# Mutations in a minibinder against a Neopterygii metalloendopeptidase

The target is a metalloendopeptidase from Neopterygii.

Target sequence: MLAAFKMISDQTCILFHEYTNEMNYIEFISGTGCASYVGFQGGAQPLYFGRGCNVGNLCHELMHALGLHHEHTQPDRDQFVTIQWDNVVSGKEDNFKVKEGDTQDLPYDYDSIMHYGMYYFSSNRNPTIDSKKSGVQIGQRNHLSPLDIARLNKLYQCE

Starting binder sequence: MKTKRELVVDKAAEKVEKAMEETGGLNKVVPIVVDVVPKGVEPIKENYVDVWGNEDVPRSKKLEVDNPDLDGEIELFQ

Backbone model:
Amino acid sequence: MLAAFKMISDQTCILFHEYTNEMNYIEFISGTGCASYVGFQGGAQPLYFGRGCNVGNLCHELMHALGLHHEHTQPDRDQFVTIQWDNVVSGKEDNFKVKEGDTQDLPYDYDSIMHYGMYYFSSNRNPTIDSKKSGVQIGQRNHLSPLDIARLNKLYQCE
Amino acid sequence: MKTKRELVVDKAAEKVEKAMEETGGLNKVVPIVVDVVPKGVEPIKENYVDVWGNEDVPRSKKLEVDNPDLDGEIELFQ
């Protein structure tokens, strides 16, 4: 828990602090799984963490709350990965569609904590995402990459 | 020696960790605030800038779940 907050706050201008009477805040709800909305929802907004949610997963959800989408949905993603649509669980195709937005003039990041793993939503244990660059791994949940940090710092103008 | 900034973050994290320990982590709700406070600026309420005051920050009404079905083929409710 502490490690996830420090992973972000030590390298950016983002600060996590105790609630007193603020209008907008994250409600950390303990339970099963990891989930968050992307960006501001107004008022108290939930972030779910618990069973199966480790430090890296929690950091991933905090990045969502701060406004980051998944890396494989970036506008330029098709230059870097191939989506194997035939292997995606029926009804889950929306998780692989490109999101509207900009790349903030930052390169595509295979090492992003926001990148899906190779088998996410696989219906048949075959890859749903193949990297076009050899020798890279996708889907890590262990650290913020240098580009994850740069993306936050750019989004919030931390200079 | 920890900075004031680091102590503020530590205290927030301790609240969440304590809630997890007290009940096995079931259905606890811990409110945490997120603000912009540049490094070198004193981390006091007068200096906090709301992270969500910027309309340029992306947002979505979809709940994003990071519970992949990689090796276990996780069942999703339908």
């Amino acid at each position: 828990m502490l490690a996830a907050f420090k992973m972000i706050s030590d390298q950016t201008c983002i600060l996590f602090h105790e609630y007193t009477n603020e209008m907008n805040y994250i409600e950390f709800i303990s339970g099963t799984g990891c989930a968050s909305y992307v960006g501001f929802q107004g008022g108290a907004q939930p972030l779910y963490f618990g069973r199966g949610c480790n430090v890296g997963n929690l950091c991933h959800e905090l990045m969502h709350a701060l406004g980051l989408h998944h890396e494989h949905t970036q506008p330029d993603r098709d230059q870097f990965v191939t989506i194997q649509w035939d292997n995606v669980v029926s009804g889950k195709e929306d998780n692989f569609k490109v999101k509207e937005g900009d790349t903030q003039d930052l390169p595509y990041d295979y090492d992003s904590i926001m990148h899906y793993g190779m088998y996410y939503f696989s219906s048949n244990r075959n890859p749903t995402i193949d990297s076009k660059k050899s020798g890279v791994q996708i889907g890590q949940r262990n650290h913020l990459s240098p580009l994850d940090i740069a993306r936050l710092n750019k989004l919030y103008q931390c200079e | 020696m920890k900075t004031k900034r680091e102590l503020v973050v530590d205290k927030a994290a301790e609240k969440v960790e304590k809630a997890m320990e007290e009940t096995g982590g079931l259905n606890k709700v811990v409110p945490i605030v997120v603000d912009v406070v540049p490094k070198g600026v004193e981390p006091i309420k007068e200096n906090y800038v709301d992270v969500w005051g910027n309309e340029d920050v992306p947002r979505s009404k979809k709940l994003e779940v990071d519970n992949p079905d990689l090796d276990g083929e996780i069942e999703l409710f339908q």

All structures and binding effects described here are inferred by computation, and none has been measured.

1. V51->A/I74->V makes the starting binder more likely to bind, by the model, and this mutant becomes the baseline for further changes. In a binder loop, the smaller A51 still meets target Y156, while position 74 has no lasting target contact in either form. The contacts do not explain the gain.

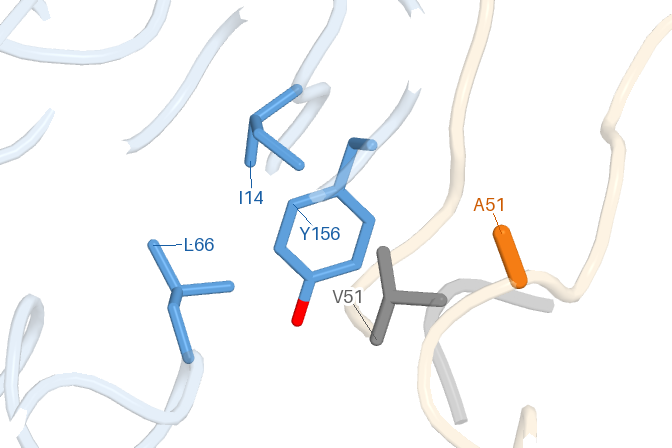
V51->A near target I14, L66 and Y156, with the old side chain gray, the new one orange and target residues blue. In every panel, a dashed line is a polar contact in that particular model; only those that persist from model to model count as bonds in the text.

2. R5->Y/V16->A is far less likely to bind than the baseline, by the model. In the binder's first helix, R5 hydrogen-bonds to the backbone of target S9, T12 and I14; tyrosine bonds instead to C13, I14 and L15. Alanine at 16 keeps target M1 but loses F5, F28 and F49. Either the shifted bonds or the uncovered aromatic patch could be responsible.

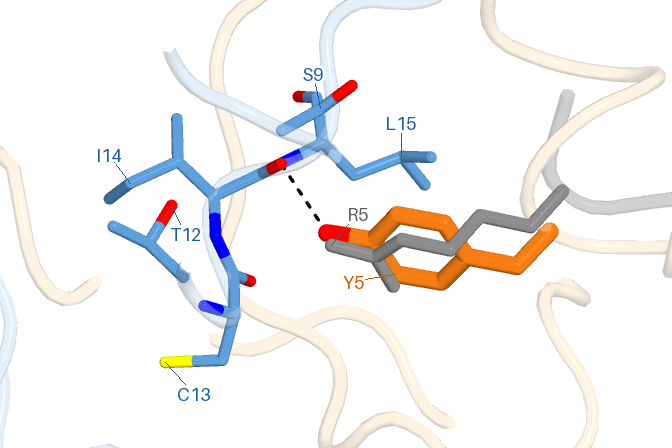
R5->Y with target S9, T12, C13, I14 and L15.

3. With E17->I/Y48->H, predicted binding is much less likely. Isoleucine in the first helix cannot keep the glutamate's hydrogen bond to the backbone of target L2. In a binder loop, histidine gives up the tyrosine's contact with target L15 and H17. The two losses cannot be weighed separately.

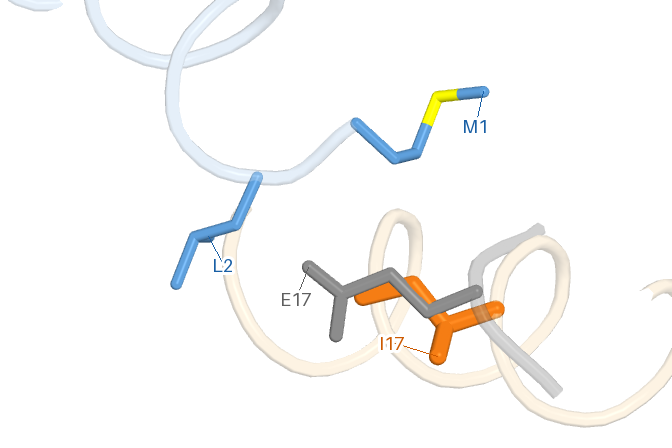
E17->I beside target M1 and L2.

4. The model rates V33->Q/V34->W far less likely to bind. In the baseline's strand, V33 pairs its backbone with target H17, and V34 rests against target F16 and I26. The mutant cannot be placed reliably, so its contacts are unknown. Tryptophan may be too bulky for the space valine fills.

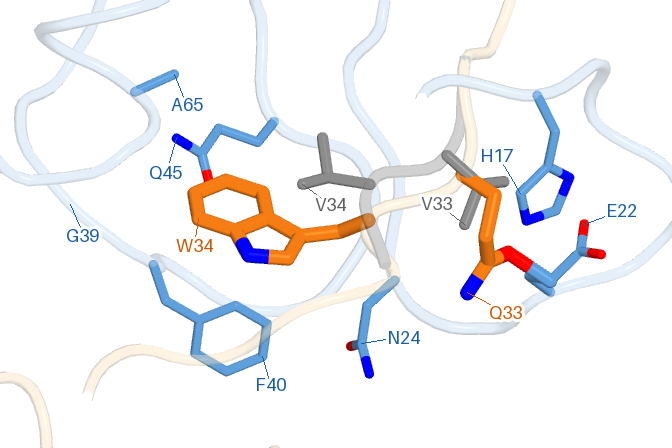
V33->Q/V34->W with target residues including H17, E22, N24 and F40.

5. K28->F/G53->E is more likely to bind, by the model, and becomes the baseline. The binder's strand residue 28 retains its backbone bonds to target S30, and its new ring lies against target F28, I29, S30 and F49. Loop residue E53 reaches target F40, which glycine only grazed. Both plausibly help by covering nonpolar surface, though neither is tested alone.

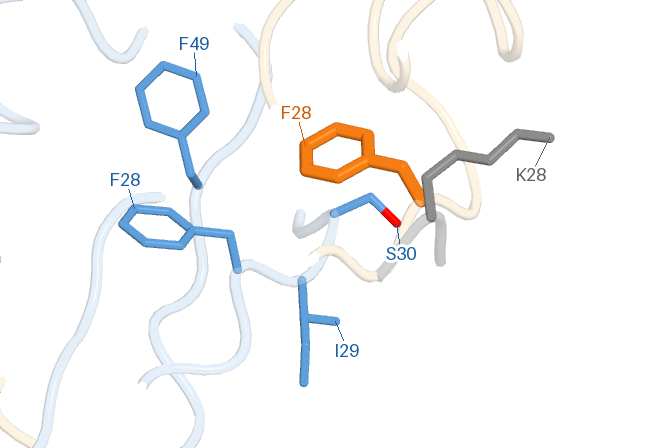
Binder K28->F with target F28, I29, S30 and F49.

6. D10->E/K39->Q/S60->D/L76->A leaves the binder far less likely to bind, by the model. Helix position 10 still touches target L2. In the binder's loops, Q39 adds hydrogen bonds to the target backbone and D60 forms a salt bridge with target K99, but A76 loses target T32 and G33. The new polar contacts may not repay the lost packing and the cost of shedding water.

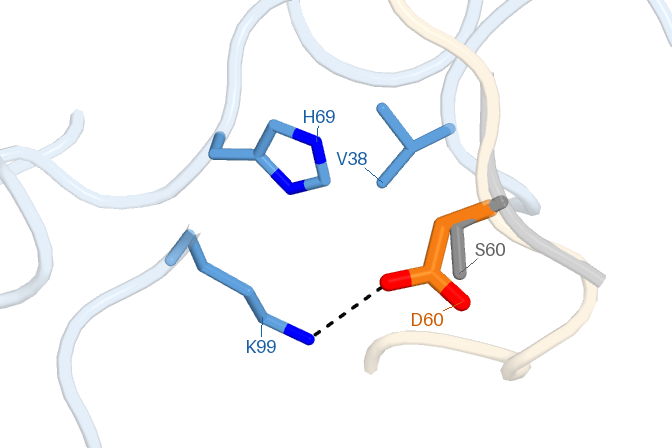
S60->D with target V38, H69 and K99.

7. For K11->Y/A12->Q/R59->N/K62->T, the model finds binding less likely. Binder positions 11 and 59 keep their partners. In the first helix, Q12 trades alanine's contact with target F5 for F16 and a hydrogen bond to the E18 backbone. Loop residue T62 loses lysine's bond to target N95. Either exchange could be costly.

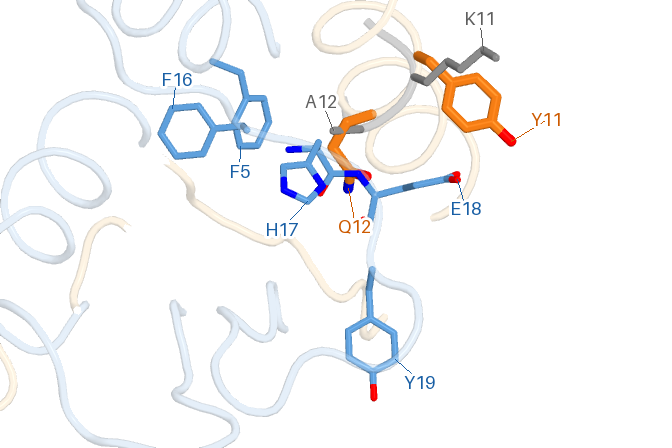
K11->Y/A12->Q with target F5, F16, H17, E18 and Y19.

8. K11->R/V36->I is predicted to be less likely to bind. Both mutations are conservative: helix position 11 stays against target E18, and strand position 36 against target C13 and Y156. Elsewhere, binder A51 and E53 lose target Y156 and F40, respectively, while new hydrogen bonds form to target N21 and N24. No clear cause emerges.

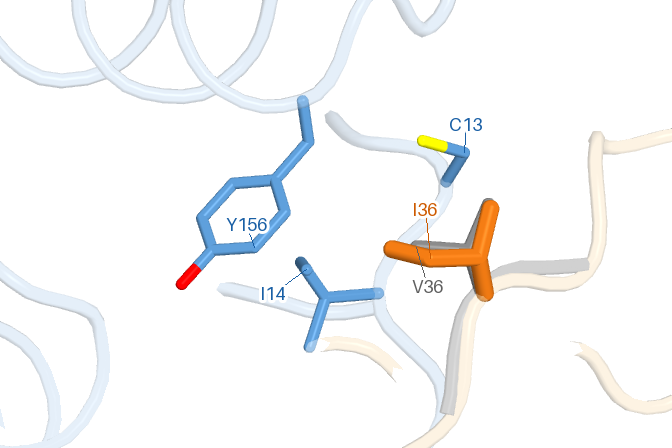
V36->I with target C13, I14 and Y156.

9. By the model, M20->Y/K39->R/R59->Q/E73->D is less likely to bind. In the binder's first helix, Y20 keeps target F49 but loses M1. In its loops, R39 adds target Q11 and T12, while Q59 loses target F40. Position 73 stays off the interface. The lost nonpolar contacts may outweigh the additions.

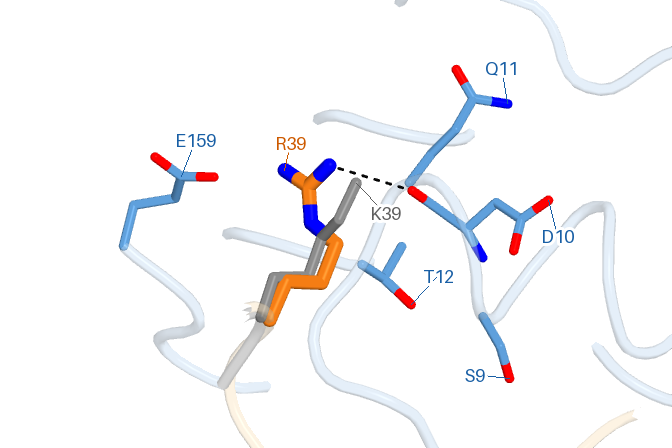
K39->R near target S9, D10, Q11 and T12.

10. E17->L/V33->Y/L76->I/F77->N makes binding much less likely in the model. Binder L17, like the earlier isoleucine, cannot hydrogen-bond through its side chain to target L2. Strand residue Y33 preserves its pairing with target H17 but exchanges Y19 for N24 and Y25. The binder's tail releases target T32 and G33, with I76 moving to target Y48. No single mutation can be blamed.

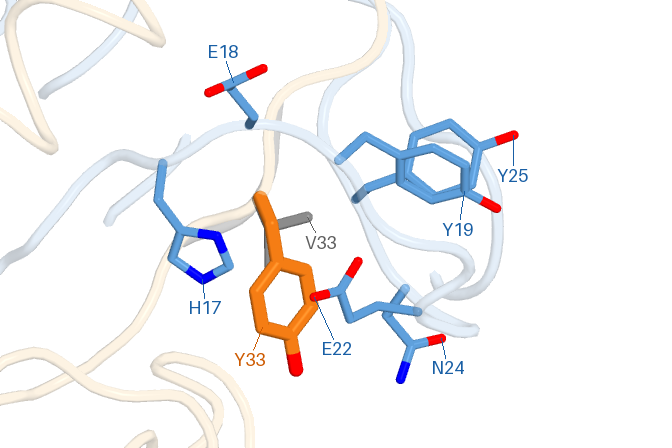
V33->Y among target H17, Y19, E22, N24 and Y25.

11. The K62->Y/Q78->K mutant is far less likely to bind, by the model. Binder Y62 loses the hydrogen bond to target N95 and only brushes S36, Y37 and V38, while terminal position 78 has no stable contact before or after. Together with the threonine mutant, this suggests that lysine suits position 62 despite the nearby positive charge of target K99.

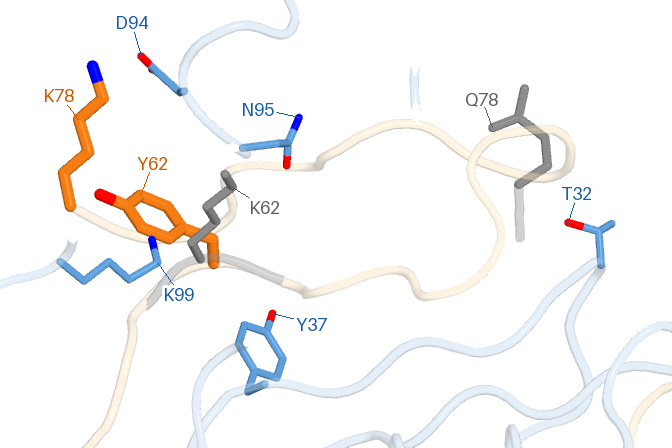
K62->Y/Q78->K with target T32, Y37, D94, N95 and K99.

12. D35->F/S60->L comes out less likely to bind in the model. Both binder positions keep their backbone bonds. Strand residue F35 gains target E22 but forfeits aspartate's hydrogen bond to H17, which may matter. Loop residue L60 reaches target H69, as aspartate did, and in neither mutant does that contact bring a net benefit.

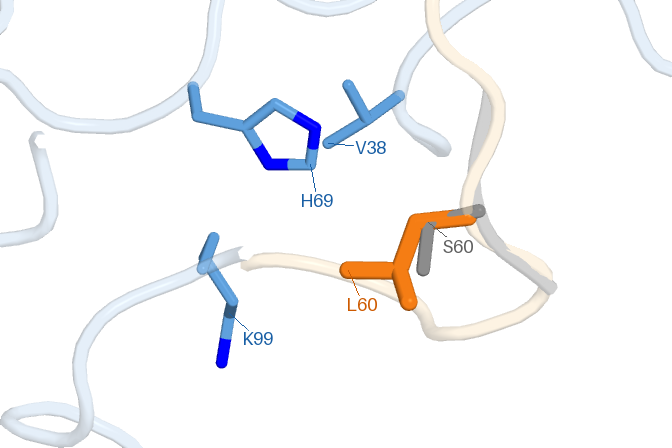
S60->L with target V38, H69 and K99.

13. The model judges V16->W/D71->I less likely to bind. Binder W16 spreads onto target I29, S30 and F49 but leaves F5, and its helix neighbors V9, A12 and E17 lose contacts too. Position 71, in the second helix, had little contact to lose. The large ring may keep the first helix from seating properly.

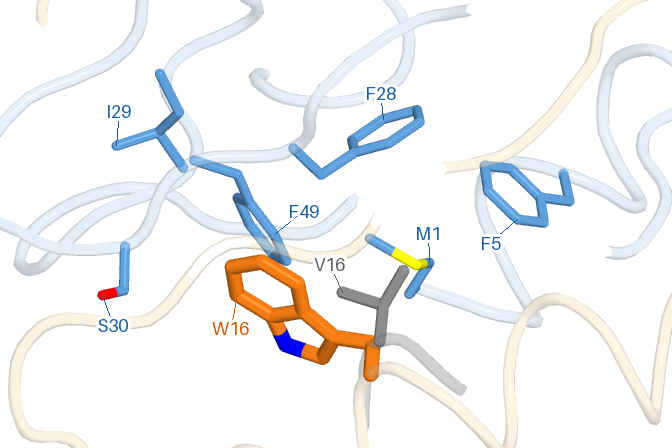
V16->W with target M1, F5, F28, I29, S30 and F49.

14. K15->R/V36->I/I44->T/V49->D is more likely to bind, by the model, and becomes the baseline. Helix residue R15 preserves the salt bridge to target E18, strand residue I36 adds target I14 to C13 and Y156, and binder W52 gains target L66. Loop positions 44 and 49, away from the target, become more polar, which may suit exposure to water. Since V36->I also appears in mutant 8, its value may depend on its companions.

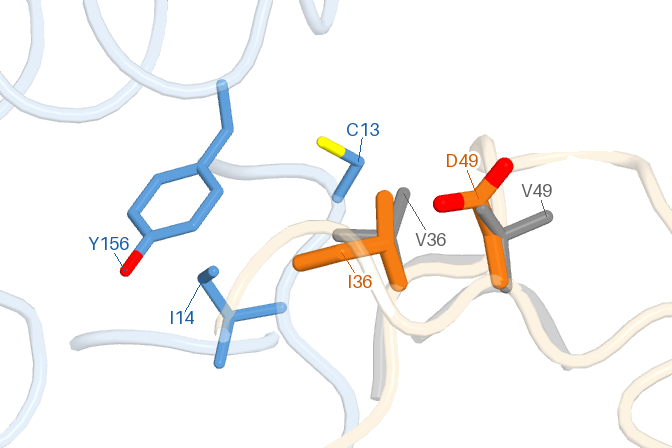
V36->I/V49->D with target C13, I14 and Y156.

15. With F28->Y/E64->Y, the binder is far less likely to bind, by the model. Its strand residue 28 replaces packing against target F49 with a hydrogen bond to that residue's backbone. Loop residue Y64 keeps glutamate's partners, target S36, V38, H64 and H70. A hydroxyl may suit the aromatic patch poorly, or the histidines may prefer a carboxylate.

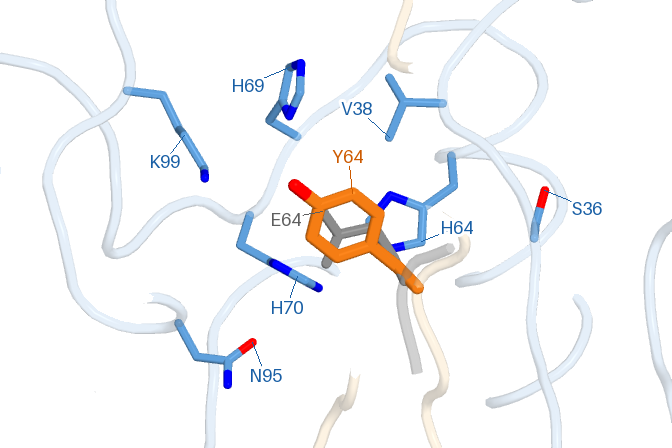
Binder E64->Y near target S36, V38, H64 and H70.

16. P31->V/W52->S/R59->Y/D66->L is much less likely to bind, according to the model. Strand position 31 keeps its partners, but the binder's loops lose much. S52 abandons tryptophan's contacts with target Y25, I26, Q45, A65, L66 and Y156, and binder Y59 leaves target F40. Leucine at 66 loses the hydrogen bond to target N57 and the salt bridge to R141. Positions 52 and 66 are the likeliest causes.

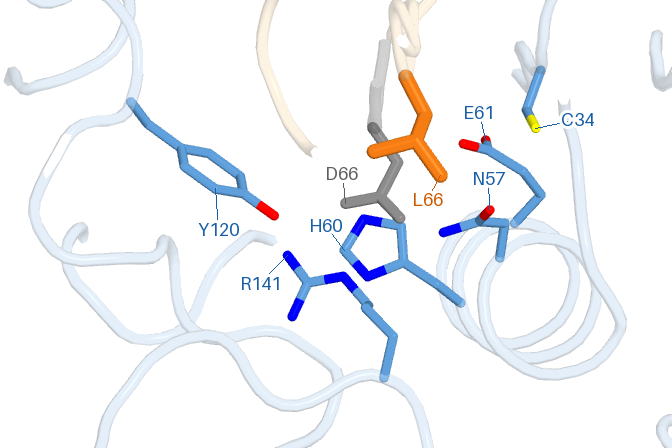
Binder D66->L near target C34, N57, H60, E61 and R141.

17. By the model, P31->F/V37->W/K45->N/Y48->T is far less likely to bind. Strand residue F31 adds a backbone bond to target Y19 and contact with E27, while loop residue W37 keeps valine's partners. Binder position 45 loses only glancing contacts, but T48 loses target L15 and H17. Histidine did the same, which suggests that this tyrosine matters.

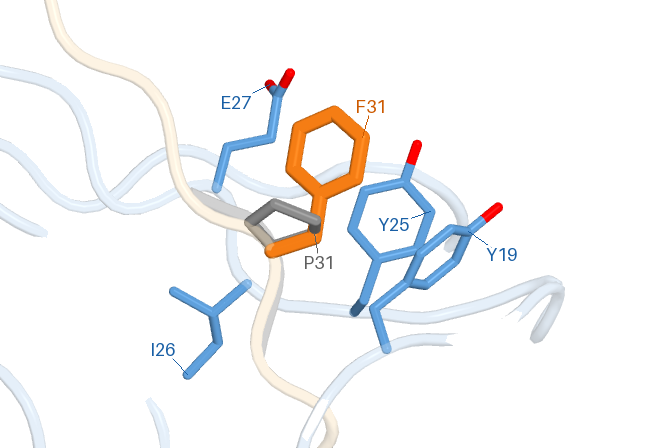
P31->F with target Y19, Y25, I26 and E27.

The best design is mutant 14, which carries K15->R/K28->F/V36->I/I44->T/V49->D/V51->A/G53->E/I74->V. By the model, it is far more likely to bind than the starting binder, and its interface is predicted with confidence.

Final binder sequence: MKTKRELVVDKAAERVEKAMEETGGLNFVVPIVVDIVPKGVEPTKENYDDAWENEDVPRSKKLEVDNPDLDGEVELFQ

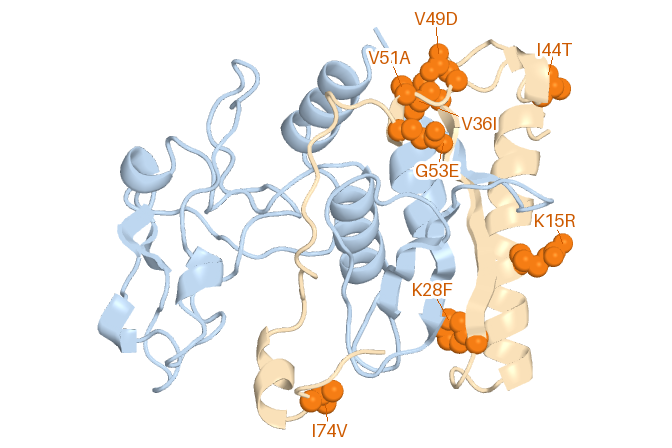
The final complex, with the target pale blue, the binder pale orange and side chains that differ from the start as orange spheres.

The predictions favor a binder whose residues 28 to 37 pair their backbone with the target and cover its nonpolar surface. That means phenylalanine at 28, facing target F28, I29 and F49, and branched aliphatic side chains at 32, 33, 34 and 36. In the first helix, they favor compact A12 and V16 over target F5, R5 against the target backbone, glutamate at 17 beside target L2, and a positive charge at 15 opposite target E18.

In the binder's loops, the favored residues are tyrosine at 48 against target L15 and H17, tryptophan at 52 in its largely hydrophobic site, and lysine at 62 beside target D94 and N95. Acidic residues are retained at 64, near the target histidines, and at 66, opposite target R141.

The predictions argue against enlarging binder positions 16, 33 or 34, shrinking 16, 48 or 52, and replacing hydrogen-bonding side chains with hydrophobic ones. Added contacts alone often fail to improve predicted binding. Because every mutant combines mutations, each of these preferences remains an inference.